# Engineering a nanobody against a DM13 domain-containing protein

The target was a DM13 domain-containing protein from Alphaproteobacteria.

Target sequence: MTIKRRQFMKLGLASTAALALGTPAAFAGDKERTGSLSGRRGYNVKGTVSVTGDTVTLKNDYVFDPSKNPPDIKIGFGNGETYANGSKIHDKLTVKKGEASFKIPAGIDTSKYNELYIYCEKFTVILAVAPLS

Starting nanobody, numbered sequentially rather than by an antibody scheme: QVQLVESGGGVVQPGRSLRLSCAASGFTVRREIMGWYRQAPGKQRELVASIGSGDGRPNYADSVKGRFTISRDNSKNTMYLQMNSLKPEDTAVYYCAKRELPDSPTPDYWGQGTQVTVSS

A model of the two together, with the target as the first chain:
């Protein structure tokens, strides 16, 4: 089993959200939100996701339907099962099982979104949803 | 029953425009993965443009970006393809199609097609 903790540690837990002048390096991204994935359109998707200010983590219980191979899968955000324009993590999601981490691009404020999506960009459709709390 | 009926094809000179329509029945276009495909003589059918469920963003083949626009009018249950700056290489039979799943090799339902011919 490949250890993913080194990848998580390399992402750094220190957020660039320390824009508060004159304060210690307190980061808005330190507050963790989590959720559980459920599939859409008959895709069998499960697992726990974690979102901080700069990182999305798929936990070790993550499984994307092993019999399906939709094209151009990416992680994105939104509300009401509506993908928010510009919320995309550019890295493709190619891992179908187990822990993985993705850095949230600079300039994306995920705190305004209540849901994380596994999203097929080629056909512009949500494949799985994790409500965040 | 699912039905897809294309219209608006024709013969036009290069640089001109056409608007294709796809009237749908038996389902709601807003809720489905819809697209325009084309098949030129001697070539495989290819995706031209797609639009996903809800407020899904359009996606386009590189060869048509900036020239073609996919849209839908949910009140008429109709999908459109606006084709501007047409080129001879756009000559093809154009089909509208409905896809159940993104990982299927082809869409599940097809219209009969409408011919677009761009020639001088």
């Amino acid at each position: 089993m490949t250890i993913k903790r080194r990848q998580f540690m390399k992402l750094g837990l220190a957020s660039t959200a320390a824009l508060a002048l004159g304060t210690p390096a307190a980061f808005a991204g330190d507050k963790e939100r989590t959720g559980s994935l459920s599939g859409r359109r008959g895709y069998n998707v499960k697992g726990t996701v974690s979102v901080t200010g700069d990182t999305v983590t798929l936990k070790n219980d993550y499984v994307f339907d092993p019999s399906k191979n939709p094209p151009d899968i990416k992680i994105g955000f939104g509300n009401g099962e509506t993908y928010a324009n510009g919320s995309k993590i550019h890295d493709k999601l190619t891992v179908k099982k187990g822990e993985a981490s993705f850095k949230i691009p600079a300039g994306i404020d995920t705190s305004k979104y209540n849901e994380l999506y596994i999203y097929c960009e080629k056909f512009t459709v949500i494949l799985a949803v994790a409500p965040l709390s | 029953q699912v039905q897809l009926v294309e219209s608006g094809g024709g013969v036009v000179q290069p640089g001109r425009s056409l608007r294709l329509s796809c009237a749908a029945s038996g389902f709601t276009v807003r809720r489905e993965i819809m697209g325009w495909y084309r098949q030129a003589p001697g070539k495989q059918r290819e995706l031209v443009a797609s639009i996903g469920s809800g407020d899904g963003r359009p996606n386009y083949a590189d060869s048509v970006k900036g020239r073609f626009t996919i849209s839908r009018d949910n009140s008429k249950n109709t999908m459109y393809l606006q084709m501007n700056s047409l080129k001879p290489e756009d000559t093809a039979v154009y089909y509208c199609a409905k896809r159940e799943l993104p990982d299927s090799p082809t869409p599940d339902y097809w219209g009969q097609g409408t011919q677009v011919t761009v020639s001088s």

All structures and binding effects here were predicted by a model, and experiments might show something different.

## The three binding loops

The variant R57K + R99G ranked worse than the starting design, which remained the current lead. In the binder's CDR2, Arg57 had hydrogen-bonded to target Asn85 and Thr124, while Arg99 in CDR3 had rested against target Phe123. Glycine may have left that aromatic ring less covered, but the variant had no reliable binding pose to confirm this.

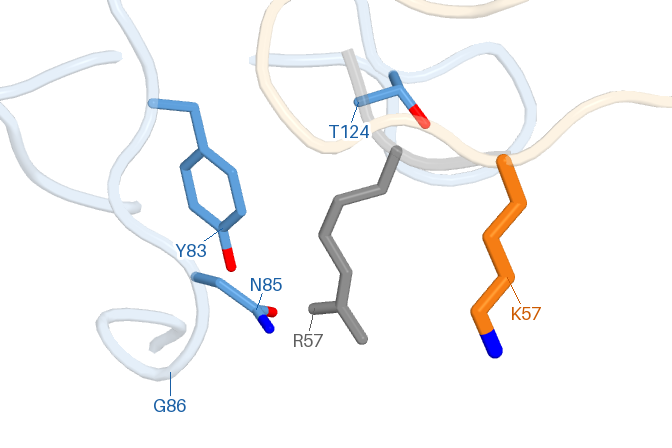
R57K near target Tyr83, Asn85 and Thr124, with the old side chain in gray, the new one in orange and target residues in blue. These views use one predicted model apiece and draw its polar contacts as dashes; the text counts only contacts that most of the models share.

R31K + D103S was predicted to weaken binding and was dropped. Arg31 in CDR1 had bonded through its backbone to target Arg41. Asp103 in CDR3 had hydrogen-bonded to target Tyr43 and lain against target Lys68, Asn69 and Pro70. The new contacts were uncertain, but serine removed a negative charge that plausibly suited the nearby lysine.

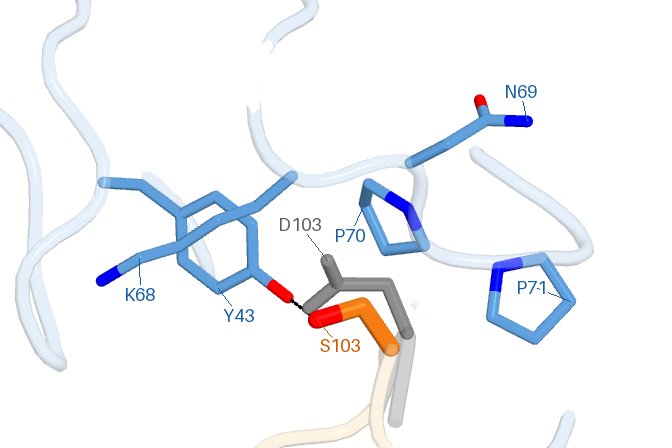
D103S beside target Tyr43, Lys68, Asn69 and Pro70.

With E32D + S53T, the modelled interface improved, and this variant became the current lead. Glu32 in CDR1 had only grazed target Arg41, whereas Asp32 formed a salt bridge with it, although binder Ile33 lost its packing on that arginine. Thr53 in CDR2, like the serine before it, lightly touched target Arg41, Thr124 and Val125. The shorter acid probably positioned its charge better, but the two mutations were not tested separately.

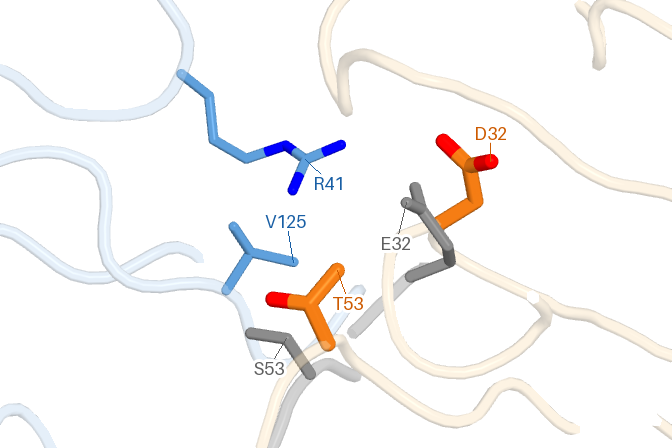
S53T and E32D with target Arg41 and Val125.

## Packing around target Tyr43 and Phe123

R31N + D55Y + R99K + P102L ranked far worse than the current lead. Binder Pro102 had nestled among target Tyr43, Pro70, Cys120 and Phe123, and a leucine may have fitted there less well than the compact, rigid ring. Also replaced were the binder's Arg31, bonded to target Arg41, its Arg99, against target Phe123, and its Asp55, skimming target Thr82. No dependable pose emerged to separate these effects.

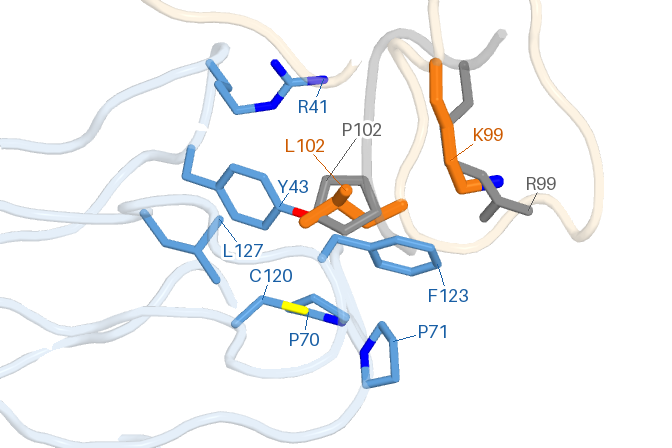
P102L and R99K among target Arg41, Tyr43, Pro70, Cys120 and Phe123.

P58L + D103G was predicted to be highly damaging, and the variant could not be placed with confidence. Pro58 in CDR2 had only brushed target Thr124, but glycine at binder position 103 removed the side chain that reached target Tyr43. Both mutations may also have loosened their loops.

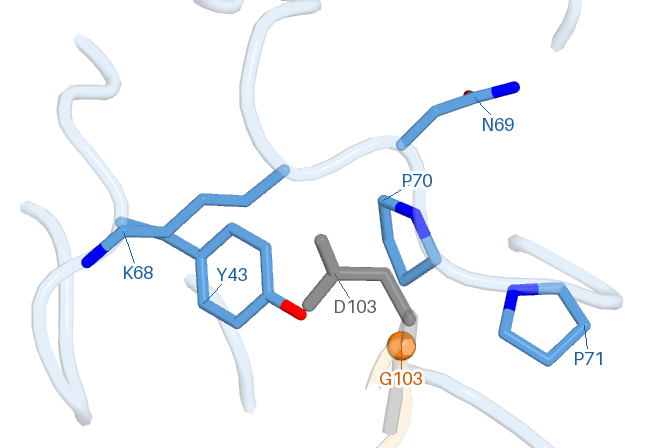
D103G near target Tyr43, Lys68, Asn69 and Pro70.

G52L + L101I was far inferior by the score and was discarded. The backbone of Gly52 in CDR2 had bonded to target Thr124, a close approach that perhaps left no room for leucine. Leu101 in CDR3 had leaned on target Arg41 and Tyr43, and isoleucine kept its hydrophobicity while moving the branch nearer the backbone. Neither new side chain had trustworthy contacts.

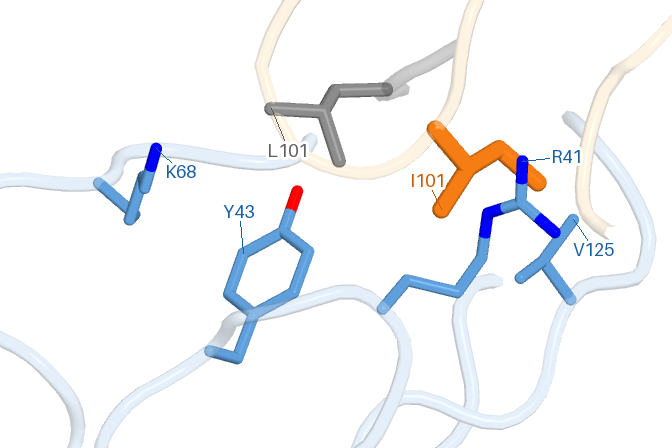
L101I, laid onto the earlier design's pose, with target Arg41, Tyr43, Lys68 and Val125.

## CDR2 and the target strand around Thr124

The modelled interface deteriorated sharply with R31Y + P58D, leaving no credible pose. Binder Arg31 had used its backbone to hold target Arg41, and binder Pro58 had scarcely met target Thr124, so the old contacts did not explain so large a loss.

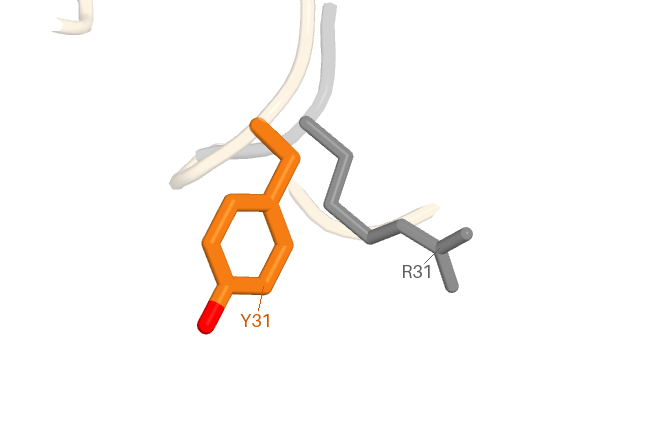
R31Y, laid onto the earlier design's pose, with no target residue close enough to be drawn.

I33F + R57V was predicted to weaken binding greatly, and the current lead stood. Ile33 in CDR1 had packed against target Phe123 and Val125, while binder Arg57 had hydrogen-bonded to target Tyr83, Asn85 and Thr124. Phenylalanine may have crowded the hydrophobic patch, and valine lacked arginine's reach and polarity, although the resulting arrangement was unresolved.

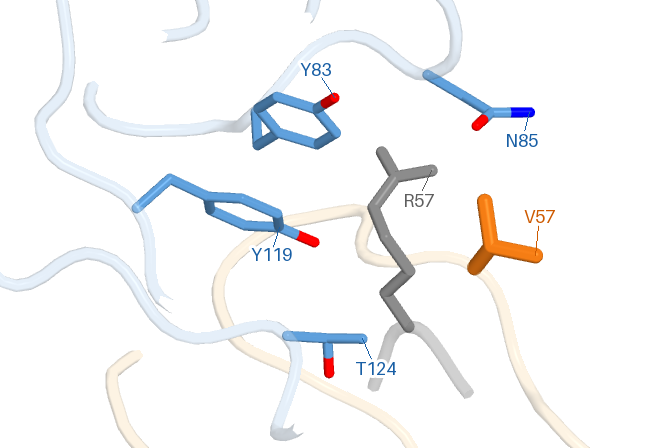
R57V beside target Tyr83, Asn85, Tyr119 and Thr124.

R30S + D55G + R57K + S104E ranked far better, and all four mutations were carried into the current lead. Binder positions 30 and 104 made no stable target contact before or after. Lys57 kept contact with target Asn85 but gave up the arginine's bonds to target Tyr83 and Thr124. Gly55, like Asp55, touched the target only lightly.

Around it, however, new backbone-to-backbone hydrogen bonds joined binder Gly52, Thr53 and Gly54 to target Phe123, Thr124 and Tyr83, respectively. Glycine allows turns that other residues resist, so Gly55 may have let CDR2 settle against the target strand, though no variant isolated its contribution.

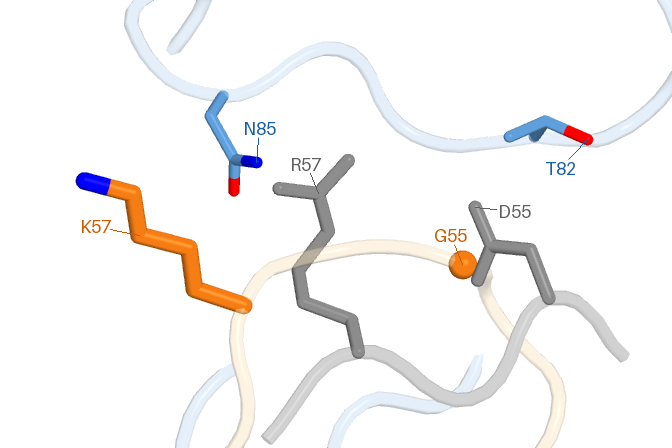
R57K and D55G near target Thr82 and Asn85, with the old binder laid onto the new pose.

I51M + G55Q + L101D + D103L was predicted to be severely damaging and gave no reliable pose. Ile51 and Gly55 in CDR2 had made only glancing contacts, though they may have shaped the loop. In CDR3, Leu101 had packed against target Tyr43 and Asp103 had hydrogen-bonded to it. Swapping their hydrophobic and acidic characters probably mismatched both sites.

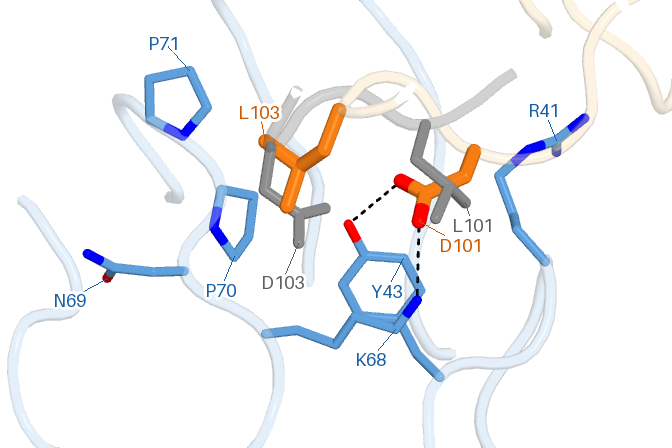
D103L and L101D with target Arg41, Tyr43, Lys68 and Pro70.

## Target Arg41 and the neighboring aromatic surface

D32E + R99F was inferior by the score to the current lead. Binder Glu32 retained the salt bridge to target Arg41, and Phe99 packed against target Phe123 as the arginine had. Binder Ile33 and Ser50 gained packing on target Arg41 and Phe123, respectively, while binder Pro102 lost touch with target Pro70. Added packing did not ensure a better design, perhaps because CDR3 had shifted.

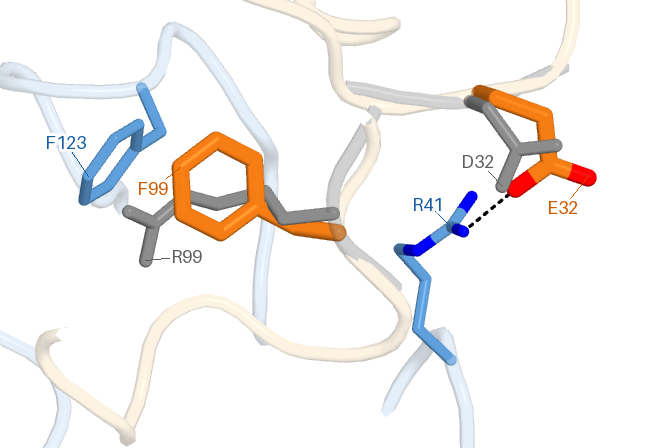
R99F and D32E with target Arg41 and Phe123.

With G55R + D103E, the modelled interface deteriorated markedly, and the pose became uncertain. Binder Gly55 had skirted target Thr82, Tyr83 and Thr124, where a bulky arginine may have disturbed the turn. Glu103 preserved the binder's charge, but its extra methylene could have misaligned the bond to target Tyr43.

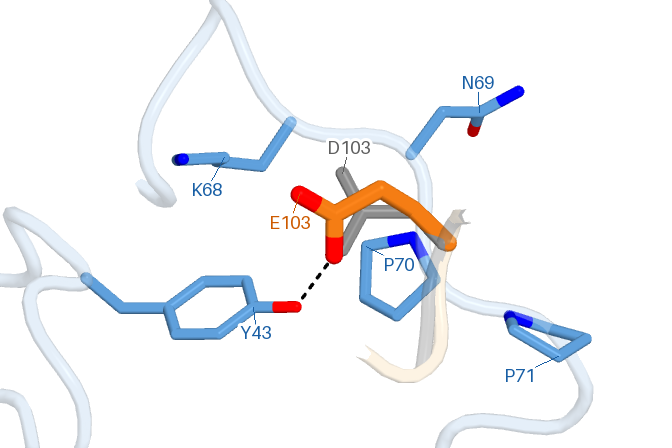
D103E beside target Tyr43, Lys68, Asn69 and Pro70.

R31L + I33L + G56Y + P102L ranked much worse and was set aside without a convincing pose. Binder Ile33 and Pro102 had shared target Phe123 and Val125, and leucines offered similar chemistry in different shapes. Fit may therefore have mattered more than hydrophobicity. Replacing binder Arg31, or enlarging binder Gly56 near target Tyr83, Asn85 and Tyr119, could equally have contributed.

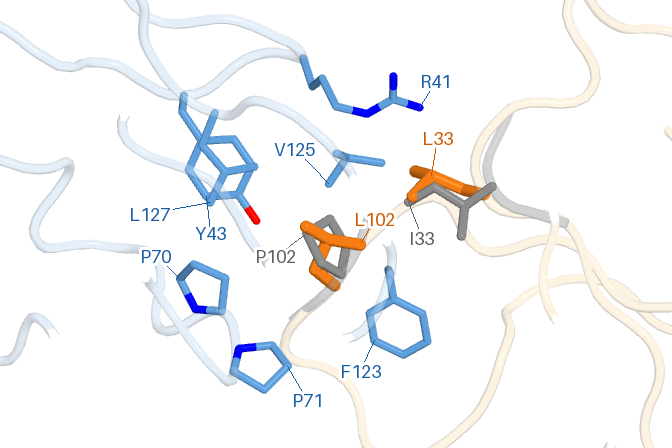
P102L and I33L among target Tyr43, Pro70, Phe123 and Val125.

For I33V + S50G + P102I + D103R, the prediction was greatly weakened binding. The first two mutations trimmed binder side chains near target Phe123, the third removed the proline ring beside target Tyr43, and the fourth reversed the charge next to target Lys68. Poorer packing and repulsion were plausible causes, but the new contacts could not be established.

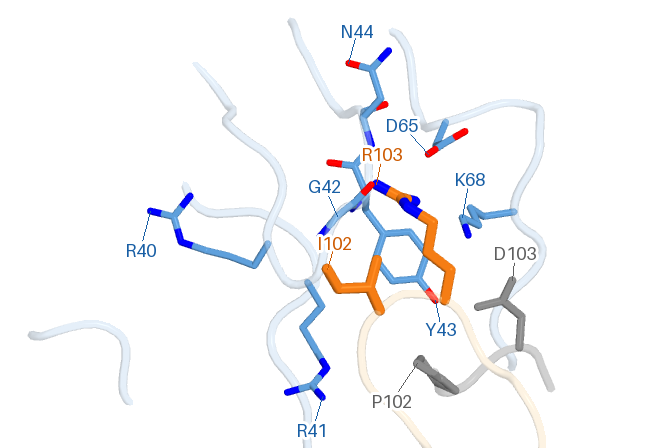
P102I and D103R, laid onto the earlier design's pose, near target Arg41, Tyr43, Asp65 and Lys68.

R31S + G52D was much inferior by the score and had no well-defined pose. Both binder residues had bonded through their backbones, Arg31 to target Arg41 and Gly52 to target Phe123 and Thr124. As with leucine earlier, a side chain at position 52 may have obstructed the approach to the strand.

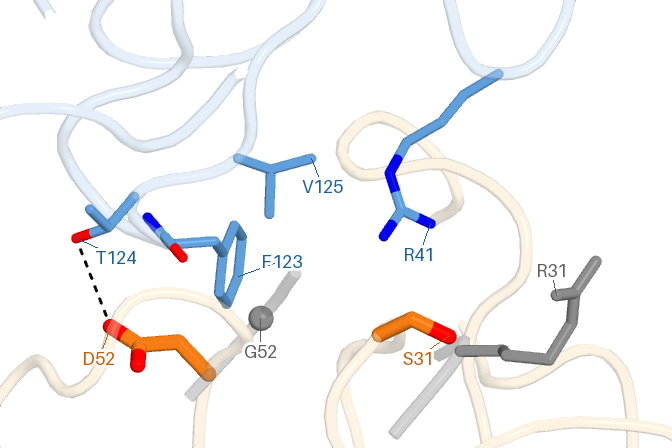
G52D and R31S with target Arg41, Phe123, Thr124 and Val125.

D32E + R99F + L101N + T106S ranked far worse than the current lead. Binder positions 32 and 99 kept their partners, and position 106 still had no steady contact. Asn101 exchanged packing on target Tyr43 for a hydrogen bond, binder Ser50 gained packing on target Phe123, and binder Asn59 and Pro102 lost their bond to target Lys122 and packing on target Pro70, respectively. The larger loss than with D32E + R99F alone suggested a preference for hydrophobic packing at 101, although T106S could not be excluded.

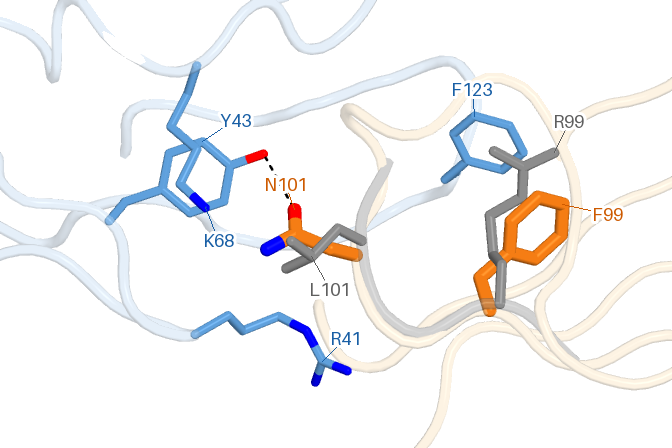
L101N and R99F with target Arg41, Tyr43, Lys68 and Phe123.

## The whole interface

The best design carried R30S + E32D + S53T + D55G + R57K + S104E. It ranked far better than the start, and its interface was predicted with moderate confidence.

Final sequence: QVQLVESGGGVVQPGRSLRLSCAASGFTVSRDIMGWYRQAPGKQRELVASIGTGGGKPNYADSVKGRFTISRDNSKNTMYLQMNSLKPEDTAVYYCAKRELPDEPTPDYWGQGTQVTVSS

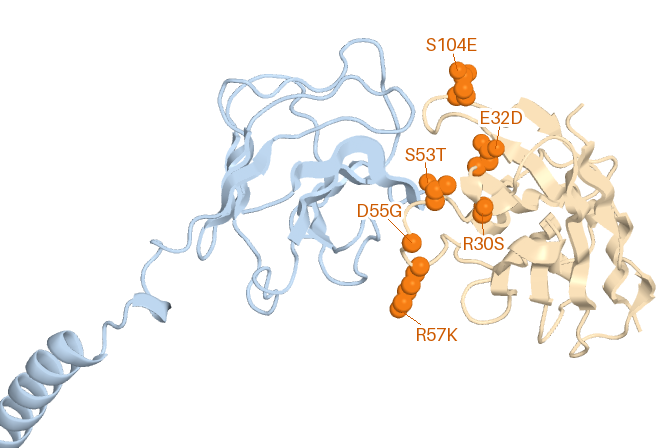
The final complex, with the target in pale blue, the binder in pale orange and side chains that differ from the start as orange spheres.

The predictions favored three sets of contacts. In CDR1, the short acid Asp32 paired with target Arg41, and aliphatic Ile33 covered target Phe123 and Val125. In a glycine-rich CDR2, positions 52 to 54 bonded to the backbone of target Tyr83, Phe123 and Thr124, supported by long, polar Lys57 against target Asn85 and by Asn59 at target Lys122. In CDR3, Arg99, hydrophobic Leu101 and compact Pro102 covered the surface around target Phe123 and Tyr43, while the short acid Asp103 bonded to that tyrosine beside target Lys68.

The predictions disfavored variants that added bulk at binder glycines 52, 55 or 56, or replaced binder Arg31, Ile33, Arg99, Leu101, Pro102 or Asp103. Because mutations always came in groups, these individual preferences remained inferences. Overall, the models favored close backbone pairing and well-placed short acids over larger side chains.